The target is ribosome maturation factor RimP from Bacteroidota.

Target sequence: MNLEQKAANIRQMAEELISKDADAFLVDIKLKPGNNIQVFVDGDAGMPISRCIAYNRALYKQIEEAAMFNEGDFSLEVSSPGLEEPLKLTRQYLKNIGRPVEVLLKDGRKVNGKLLAAGETEVTVEETRGKGKKQEVLQHTLAYADIKSTKIQIVFN

Starting minibinder sequence: QTDEERFVREVEEAVEEVIETGELFIARSLFRYLDRRKYLSPETRKQLNEIFARLRAELDKQQ

Backbone model:
């Protein structure tokens, strides 16, 4: 079994395992040098460490049972994305409605504001400009196709 | 009890369970999880570093 086949089988195993939990979803899988497998999982209301461990335990067993690698010749990491990671999936946008975001568009423009909605093809961001009496609120409808990245803004005070 | 205090307790329980059960193959996930949590108070980071020092010591015994 070549590397591409191993990755596809591991993705299928992870998707099947995670699908048993309606509130959880697979974000990404990366196969790194040295047979290091990185699985990124998230949940609609968060992904606590105990659930990551449960997925790790179950997936590790399935990979061992499939005999894809020599005994002990792989490592498995199951975790959730950090706040600084760009949003990739519509489901990630949906869980973060109400949060401040920075949207970098493919044309180089940046839109900073509150994420109001996420649809199948676009998102709505509410930008507040100015101060006091001159404050204005703008709604932006931004197609996913025009977005380079969207990141949750972390406020330091 | 704050959100950070609850988080520390959850991590400690997870690390202790992994050490007790001998499931050290899970340790890389625990280290990665900490690496991704960069927005923690200095006190919380110190507590987490102490917890993971125990896990690292157990891994070193496997070598």
């Amino acid at each position: 079994m070549n590397l591409e086949q191993k990755a596809a089988n591991i993705r299928q195993m992870a998707e099947e395992l995670i699908s048993k939990d309606a509130d959880a979803f697979l974000v990404d899988i990366k196969l790194k040098p040295g047979n290091n497998i990185q699985v990124f999982v998230d949940g609609d209301a968060g992904m606590p460490i105990s659930r990551c461990i449960a997925y790790n335990r179950a997936l590790y067993k399935q990979i061992e049972e499939a005999a894809m690698f020599n005994e002990g010749d792989f490592s498995l990491e199951v975790s959730s994305p950090g706040l600084e990671e760009p949003l990739k999936l519509t489901r990630q946008y949906l869980k973060n409605i109400g949060r401040p975001v920075e949207v970098l568009l493919k044309d180089g423009r940046k839109v900073n504001g509150k994420l109001l909605a996420a649809g199948e093809t676009e998102v709505t961001v509410e930008e507040t400009r100015g101060k006091g009496k001159k404050q204005e609120v703008l709604q932006h409808t931004l197609a996913y196709a025009d977005i380079k990245s969207t990141k949750i803004q972390i406020v330091f005070n | 009890q704050t959100d950070e205090e609850r988080f520390v307790r959850e991590v400690e329980e997870a690390v202790e369970e992994v050490i007790e059960t001998g499931e050290l193959f899970i340790a890389r996930s625990l280290f990665r999880y900490l690496d991704r949590r960069k927005y923690l108070s200095p006190e919380t980071r110190k507590q987490l570093n102490e917890i993971f020092a125990r896990l690292r010591a157990e891994l070193d015994k496997q070598q």

All structures and binding outcomes here are computational predictions, not measurements.

## Step 1: E23D and R36Q

Binder loop residue E23 forms a salt bridge with target R57, and R36 in helix 2 rests on target F40. The E23D/R36Q variant, built from the starting design, is predicted to be a much weaker binder. It has no reliable pose. The shorter aspartate may reach R57 poorly, but the two effects cannot be separated.

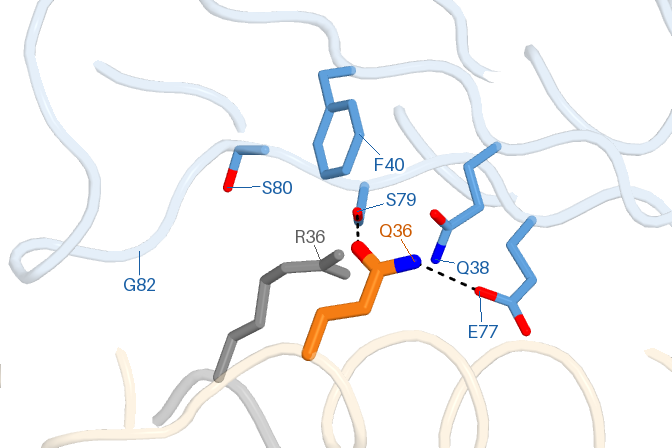
R36Q near target F40, E77 and S80, with the old side chain gray, the new one orange and target residues blue. Throughout, dashed lines are the polar contacts of just the one model drawn; the description keeps to bonds found in a majority of the models.

## Step 2: E10R

E10, in binder helix 1, lies against target I49. Set against the running best, E10R is a far weaker binder in the model, with no dependable placement. I49 begins a target helix, and such sites generally favor negative charge, which may explain why arginine fits poorly.

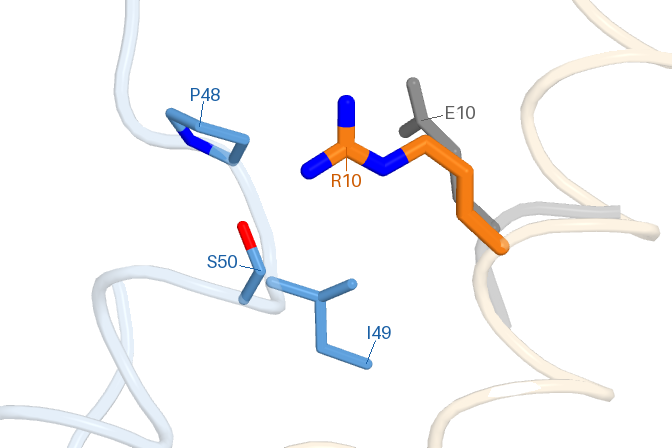
E10R, overlaid on the earlier pose, near target P48, I49 and S50.

## Step 3: E10A and A14I

Binder E10 and A14, a turn apart in helix 1, both touch target I49. For E10A/A14I, the prediction is much worse binding. No convincing complex forms, perhaps because of the lost carboxylate, the added bulk at position 14, or both.

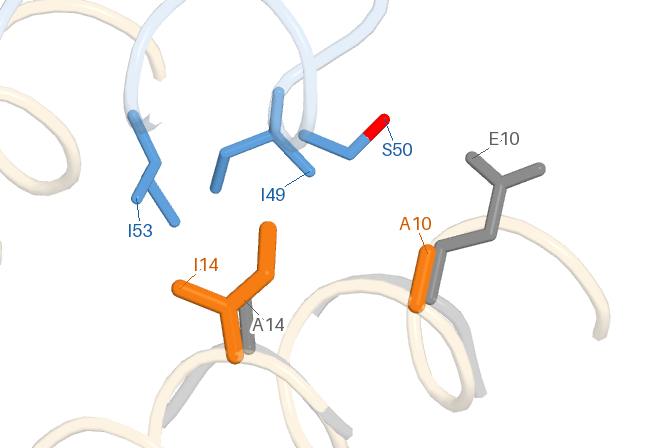
E10A and A14I, overlaid on the earlier pose, near target I49, S50 and I53.

## Step 4: E17P

E17, in binder helix 1, forms a salt bridge with target R57. With E17P, predicted affinity decreases. Proline makes no lasting contact. Binder F7 gains target I49 and binder R36 pairs with target E77, while binder L30 and R28 lose their respective packing on those residues. The missing charge pair and strain in the helix are plausible causes.

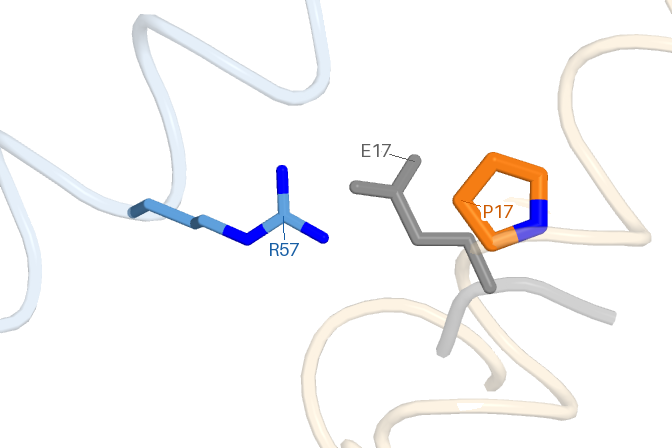
E17P beside target R57.

## Step 5: A14F

The methyl group of binder A14 sits against target I49. Versus the running best, A14F is predicted to bind far worse. Its placement is uncertain, suggesting that this part of helix 1 has no room for an aromatic ring.

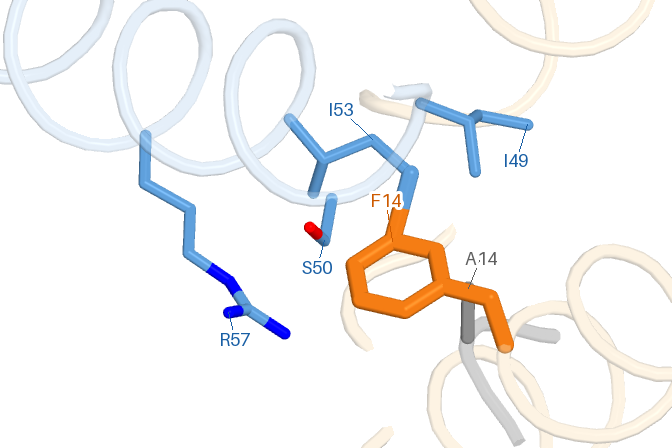
A14F near target I49, S50, I53 and R57.

## Step 6: E10W

This replacement puts a large aromatic group where binder E10 meets target I49. Built from the running best, E10W is computed to be much the weaker binder. No reliable pose emerges. Since arginine also fares badly, the site may depend on glutamate's charge or modest size.

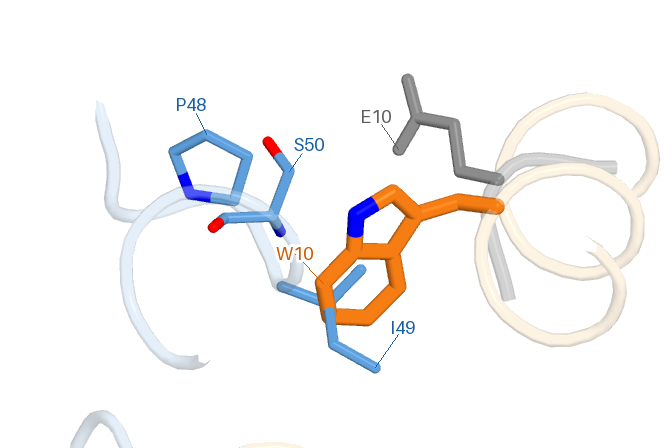
E10W, overlaid on the earlier pose, near target P48, I49 and S50.

## Step 7: E10K and E23Y

Binder E10 touches target I49, and binder E23 pairs with target R57. Compared with the running best, E10K/E23Y is a far weaker predicted binder, without a settled position. Charge reversal at position 10 could suffice, as with E10R, although tyrosine also cannot keep the salt bridge.

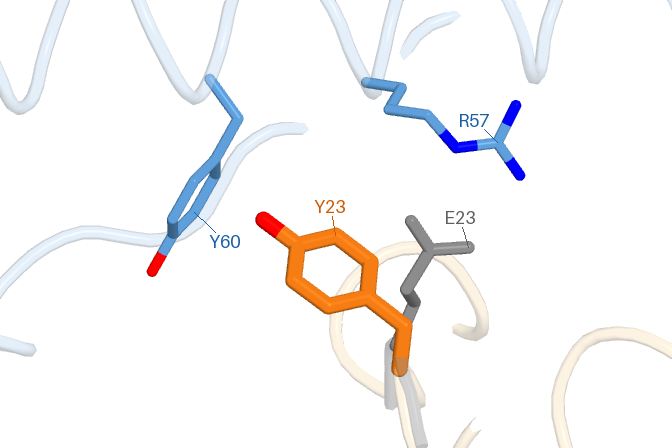
E23Y, overlaid on the earlier pose, near target R57 and Y60.

## Step 8: I26L and L30I

In binder helix 2, I26 lies against target I53, N56 and R57, and L30 against target I49 and I53. For I26L/L30I, the prediction is better binding, and it becomes the running best. Both positions keep their partners. Binder Y33 gains a hydrogen bond to target S80, while binder R36 leaves target F40. Altered branching may seat the helix better while preserving hydrophobicity, though neither replacement can be credited alone.

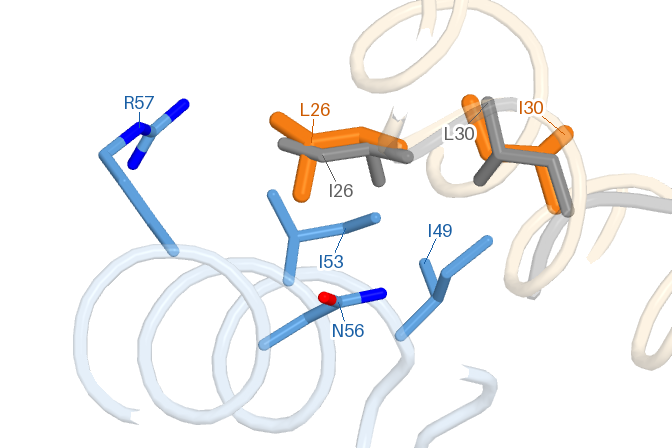
I26L and L30I against target I49, I53, N56 and R57.

## Step 9: E10Q and L26Y

Binder E10 now only grazes target P48 and I49, while binder L26 contacts target I53, N56 and R57. With E10Q/L26Y, computed affinity falls sharply, and no trustworthy pose remains. Tyrosine may crowd the target helix, or the neutral amide may be a poor substitute for glutamate.

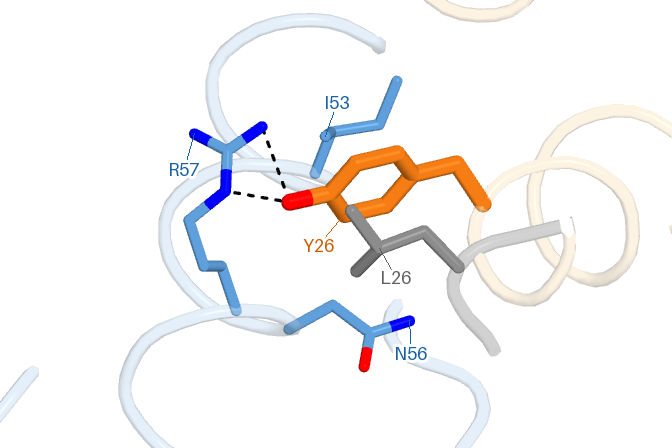
L26Y near target I53, N56 and R57.

## Step 10: A14P

Binder A14 still rests on target I49. Versus the running best, A14P is predicted to bind worse. Proline touches target S50 instead, and binder V11 and V18 reach target I49 and I53, respectively. Binder E17 loses its salt bridge to target R57, and binder L26 and R28 lose packing on target I53 and S75. Proline probably distorts helix 1 and shifts the interface.

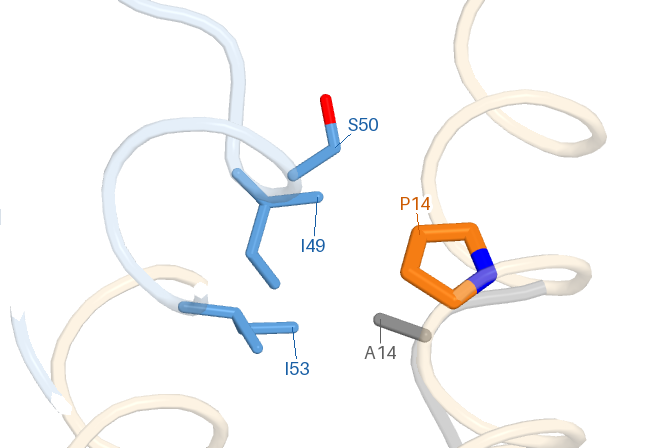
A14P near target I49, S50 and I53.

## Step 11: E23D and R28Q

Binder E23 pairs with target R57, while R28 in helix 2 forms a hydrogen bond with target S75 and a salt bridge with target E77. Built from the running best, E23D/R28Q is expected to be a much weaker binder. It cannot be placed reliably, possibly because both charge pairs are compromised at once.

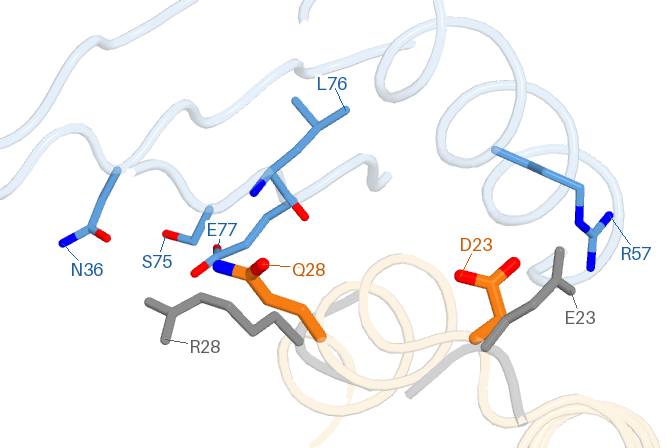
R28Q and E23D, overlaid on the earlier pose, near target R57, S75 and E77.

## Step 12: E23D and R36V

Binder E23 pairs with target R57, and binder R36 now hydrogen-bonds to the side chain and backbone of target S80. Set against the running best, E23D/R36V is a far weaker modelled binder, with no clear pose. Valine's side chain cannot supply those hydrogen bonds. E23D is also suspect, but is never tested alone.

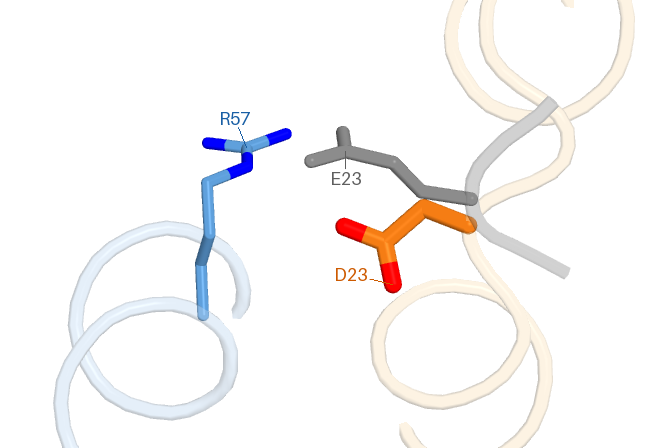
E23D, overlaid on the earlier pose, beside target R57.

## Step 13: S29Y

S29, in binder helix 2, hydrogen-bonds to target N56 and the backbone of target V78. For S29Y, the prediction is far worse binding, with no well-defined complex. Serine links a target helix and strand, in a space probably too tight for tyrosine.

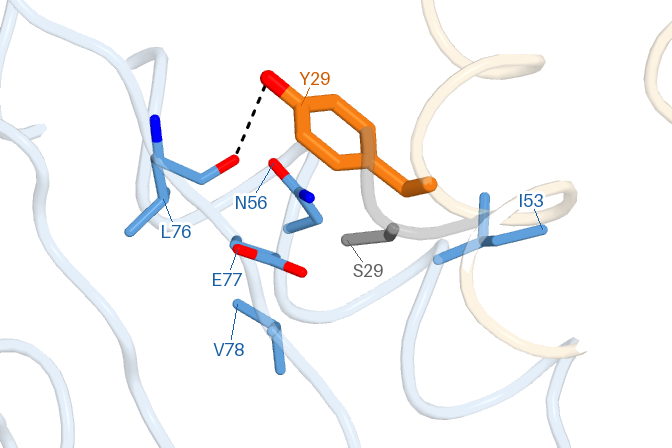
S29Y near target I53, N56 and V78.

## Step 14: E10R and I30K

Binder E10 brushes target P48 and I49, and binder I30 lies on target I49 and I53. With E10R/I30K, predicted affinity drops steeply, and the pose is unresolved. E10R was already unfavorable alone, and a charged lysine against the target's isoleucines may add to the cost.

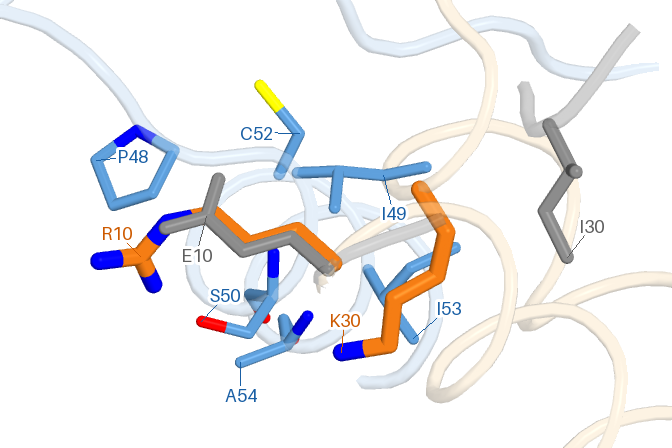
I30K and E10R, overlaid on the earlier pose, near target P48, I49 and I53.

## Step 15: E10F and E17D

Binder E10 lightly touches target P48 and I49, while binder E17 pairs with target R57. Versus the running best, E10F/E17D is computed to bind much worse. No dependable contacts can be assigned. Losing the acid at position 10 may be responsible, as may the shorter reach at position 17.

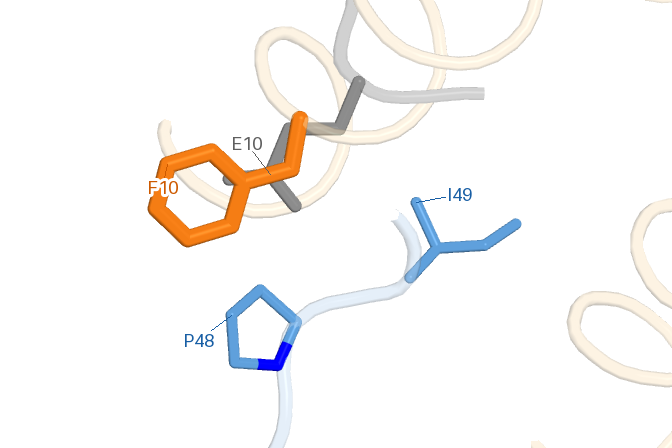
E10F near target P48 and I49.

## Step 16: L26E and Y39R

In binder helix 2, L26 contacts target I53, N56 and R57, and Y39 lies against target L83 and I154. Built from the running best, L26E/Y39R is predicted to be a far weaker binder. It finds no convincing pose, plausibly because both replacements bring charge onto hydrophobic side chains.

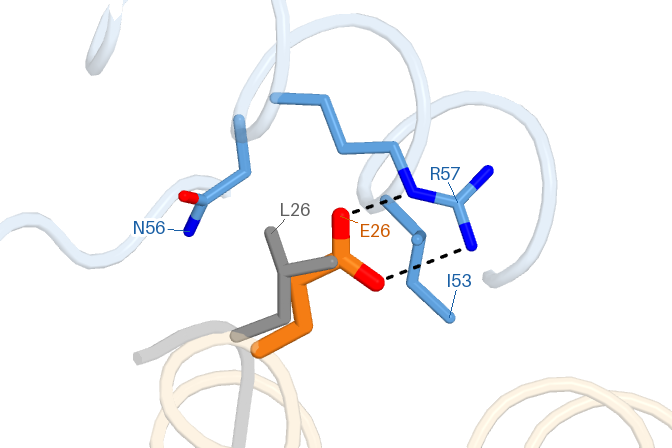
L26E near target I53, N56 and R57.

## Step 17: R28H and R32H

Binder R28 engages target S75 and E77, and binder R32, a turn along helix 2, rests on target S79. Compared with the running best, R28H/R32H is a much weaker predicted binder. H28 touches target E77 but loses the salt bridge and the S75 hydrogen bond, and H32 only grazes E77. Binder Y33 also loses its hydrogen bond to target S80. Histidine, shorter and mostly neutral, seems poorly suited to this polar, acidic strand.

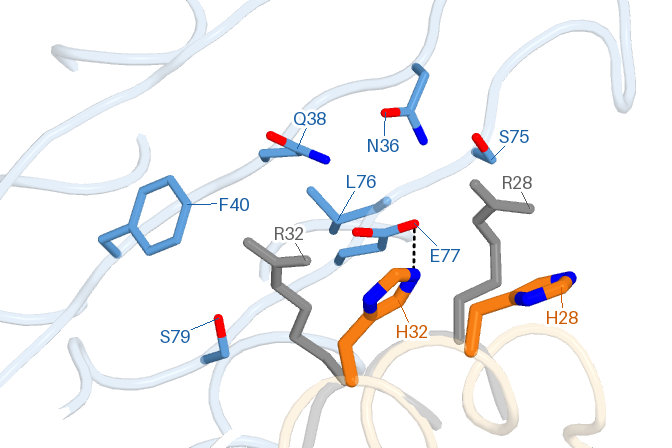
R32H and R28H near target S75, E77 and S79.

## Step 18: I30A

Binder I30 sits against target I49 and I53. For I30A, the prediction is better binding, and it becomes the running best. Alanine itself has no persistent contact. Binder F7 and E10 now pack against target I49, and E10 hydrogen-bonds to its backbone. Binder A14 loses I49, and binder Y33 loses target C52 and the M47 backbone. The smaller side chain may let helix 1 settle so that E10 caps the target helix.

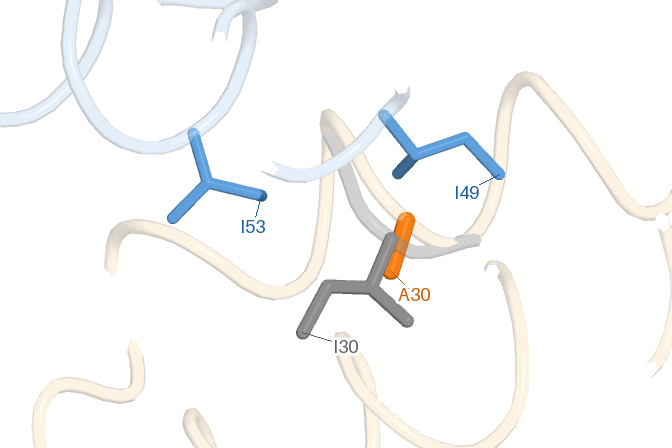
I30A near target I49 and I53.

## Step 19: R9E and N49D

Binder R9 in helix 1 and binder N49 in helix 3 make no sustained contact with the target. With R9E/N49D, predicted affinity increases, and both replacements are kept. Neither new residue engages the target, although binder Y39 gains packing on target L83. The contacts do not readily explain the result, which might reflect the added negative charge.

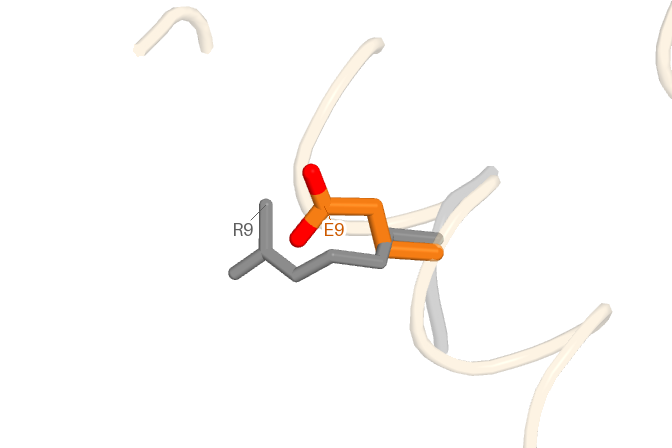
R9E, with no target residue close enough to be drawn.

## Final design and target preferences

The best design overall comes from step 19. It carries R9E, I26L, L30A and N49D relative to the start, and is predicted to bind far better, with a confidently modelled interface.

Final sequence: QTDEERFVEEVEEAVEEVIETGELFLARSAFRYLDRRKYLSPETRKQLDEIFARLRAELDKQQ

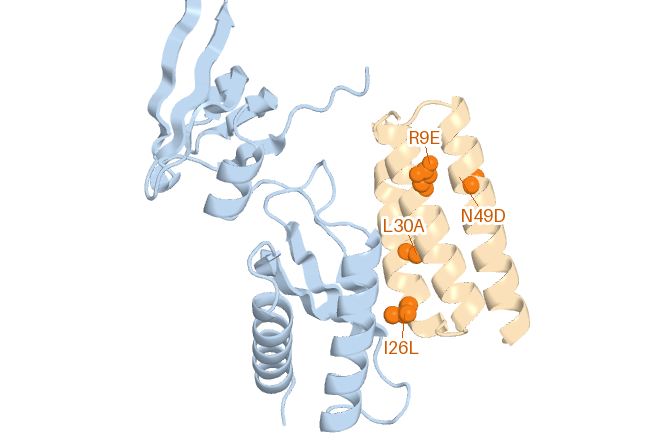
The final complex, with the target pale blue, the binder pale orange and side chains that differ from the start as orange spheres.

Along the target helix, the predictions favor glutamates at binder positions 10, 17 and 23, with E10 meeting the backbone of target I49 and the others pairing with target R57. Hydrophobic packing accompanies them: binder V11 and Y33 on target I49, binder F25 on target Y60, and binder L26 on target N56 and R57. Small side chains are preferred at binder positions 14 and 30, and serine at 29, where it links target N56 and V78.

Along the target strand and following loop, the predictions favor long, basic side chains. Binder R28 and R32 pair with target E77, binder R36 hydrogen-bonds to target S80 and P81, and binder K38 pairs with target E84. The aromatic binder Y39 covers target L83 and I154 and hydrogen-bonds to E84.

The predictions disfavor replacing binder E10, adding bulk at position 14 or 29, and placing proline in helix 1. On the less direct evidence of paired replacements, they also disfavor shortening the salt-bridging side chains or introducing charge at binder positions 26, 30 and 39.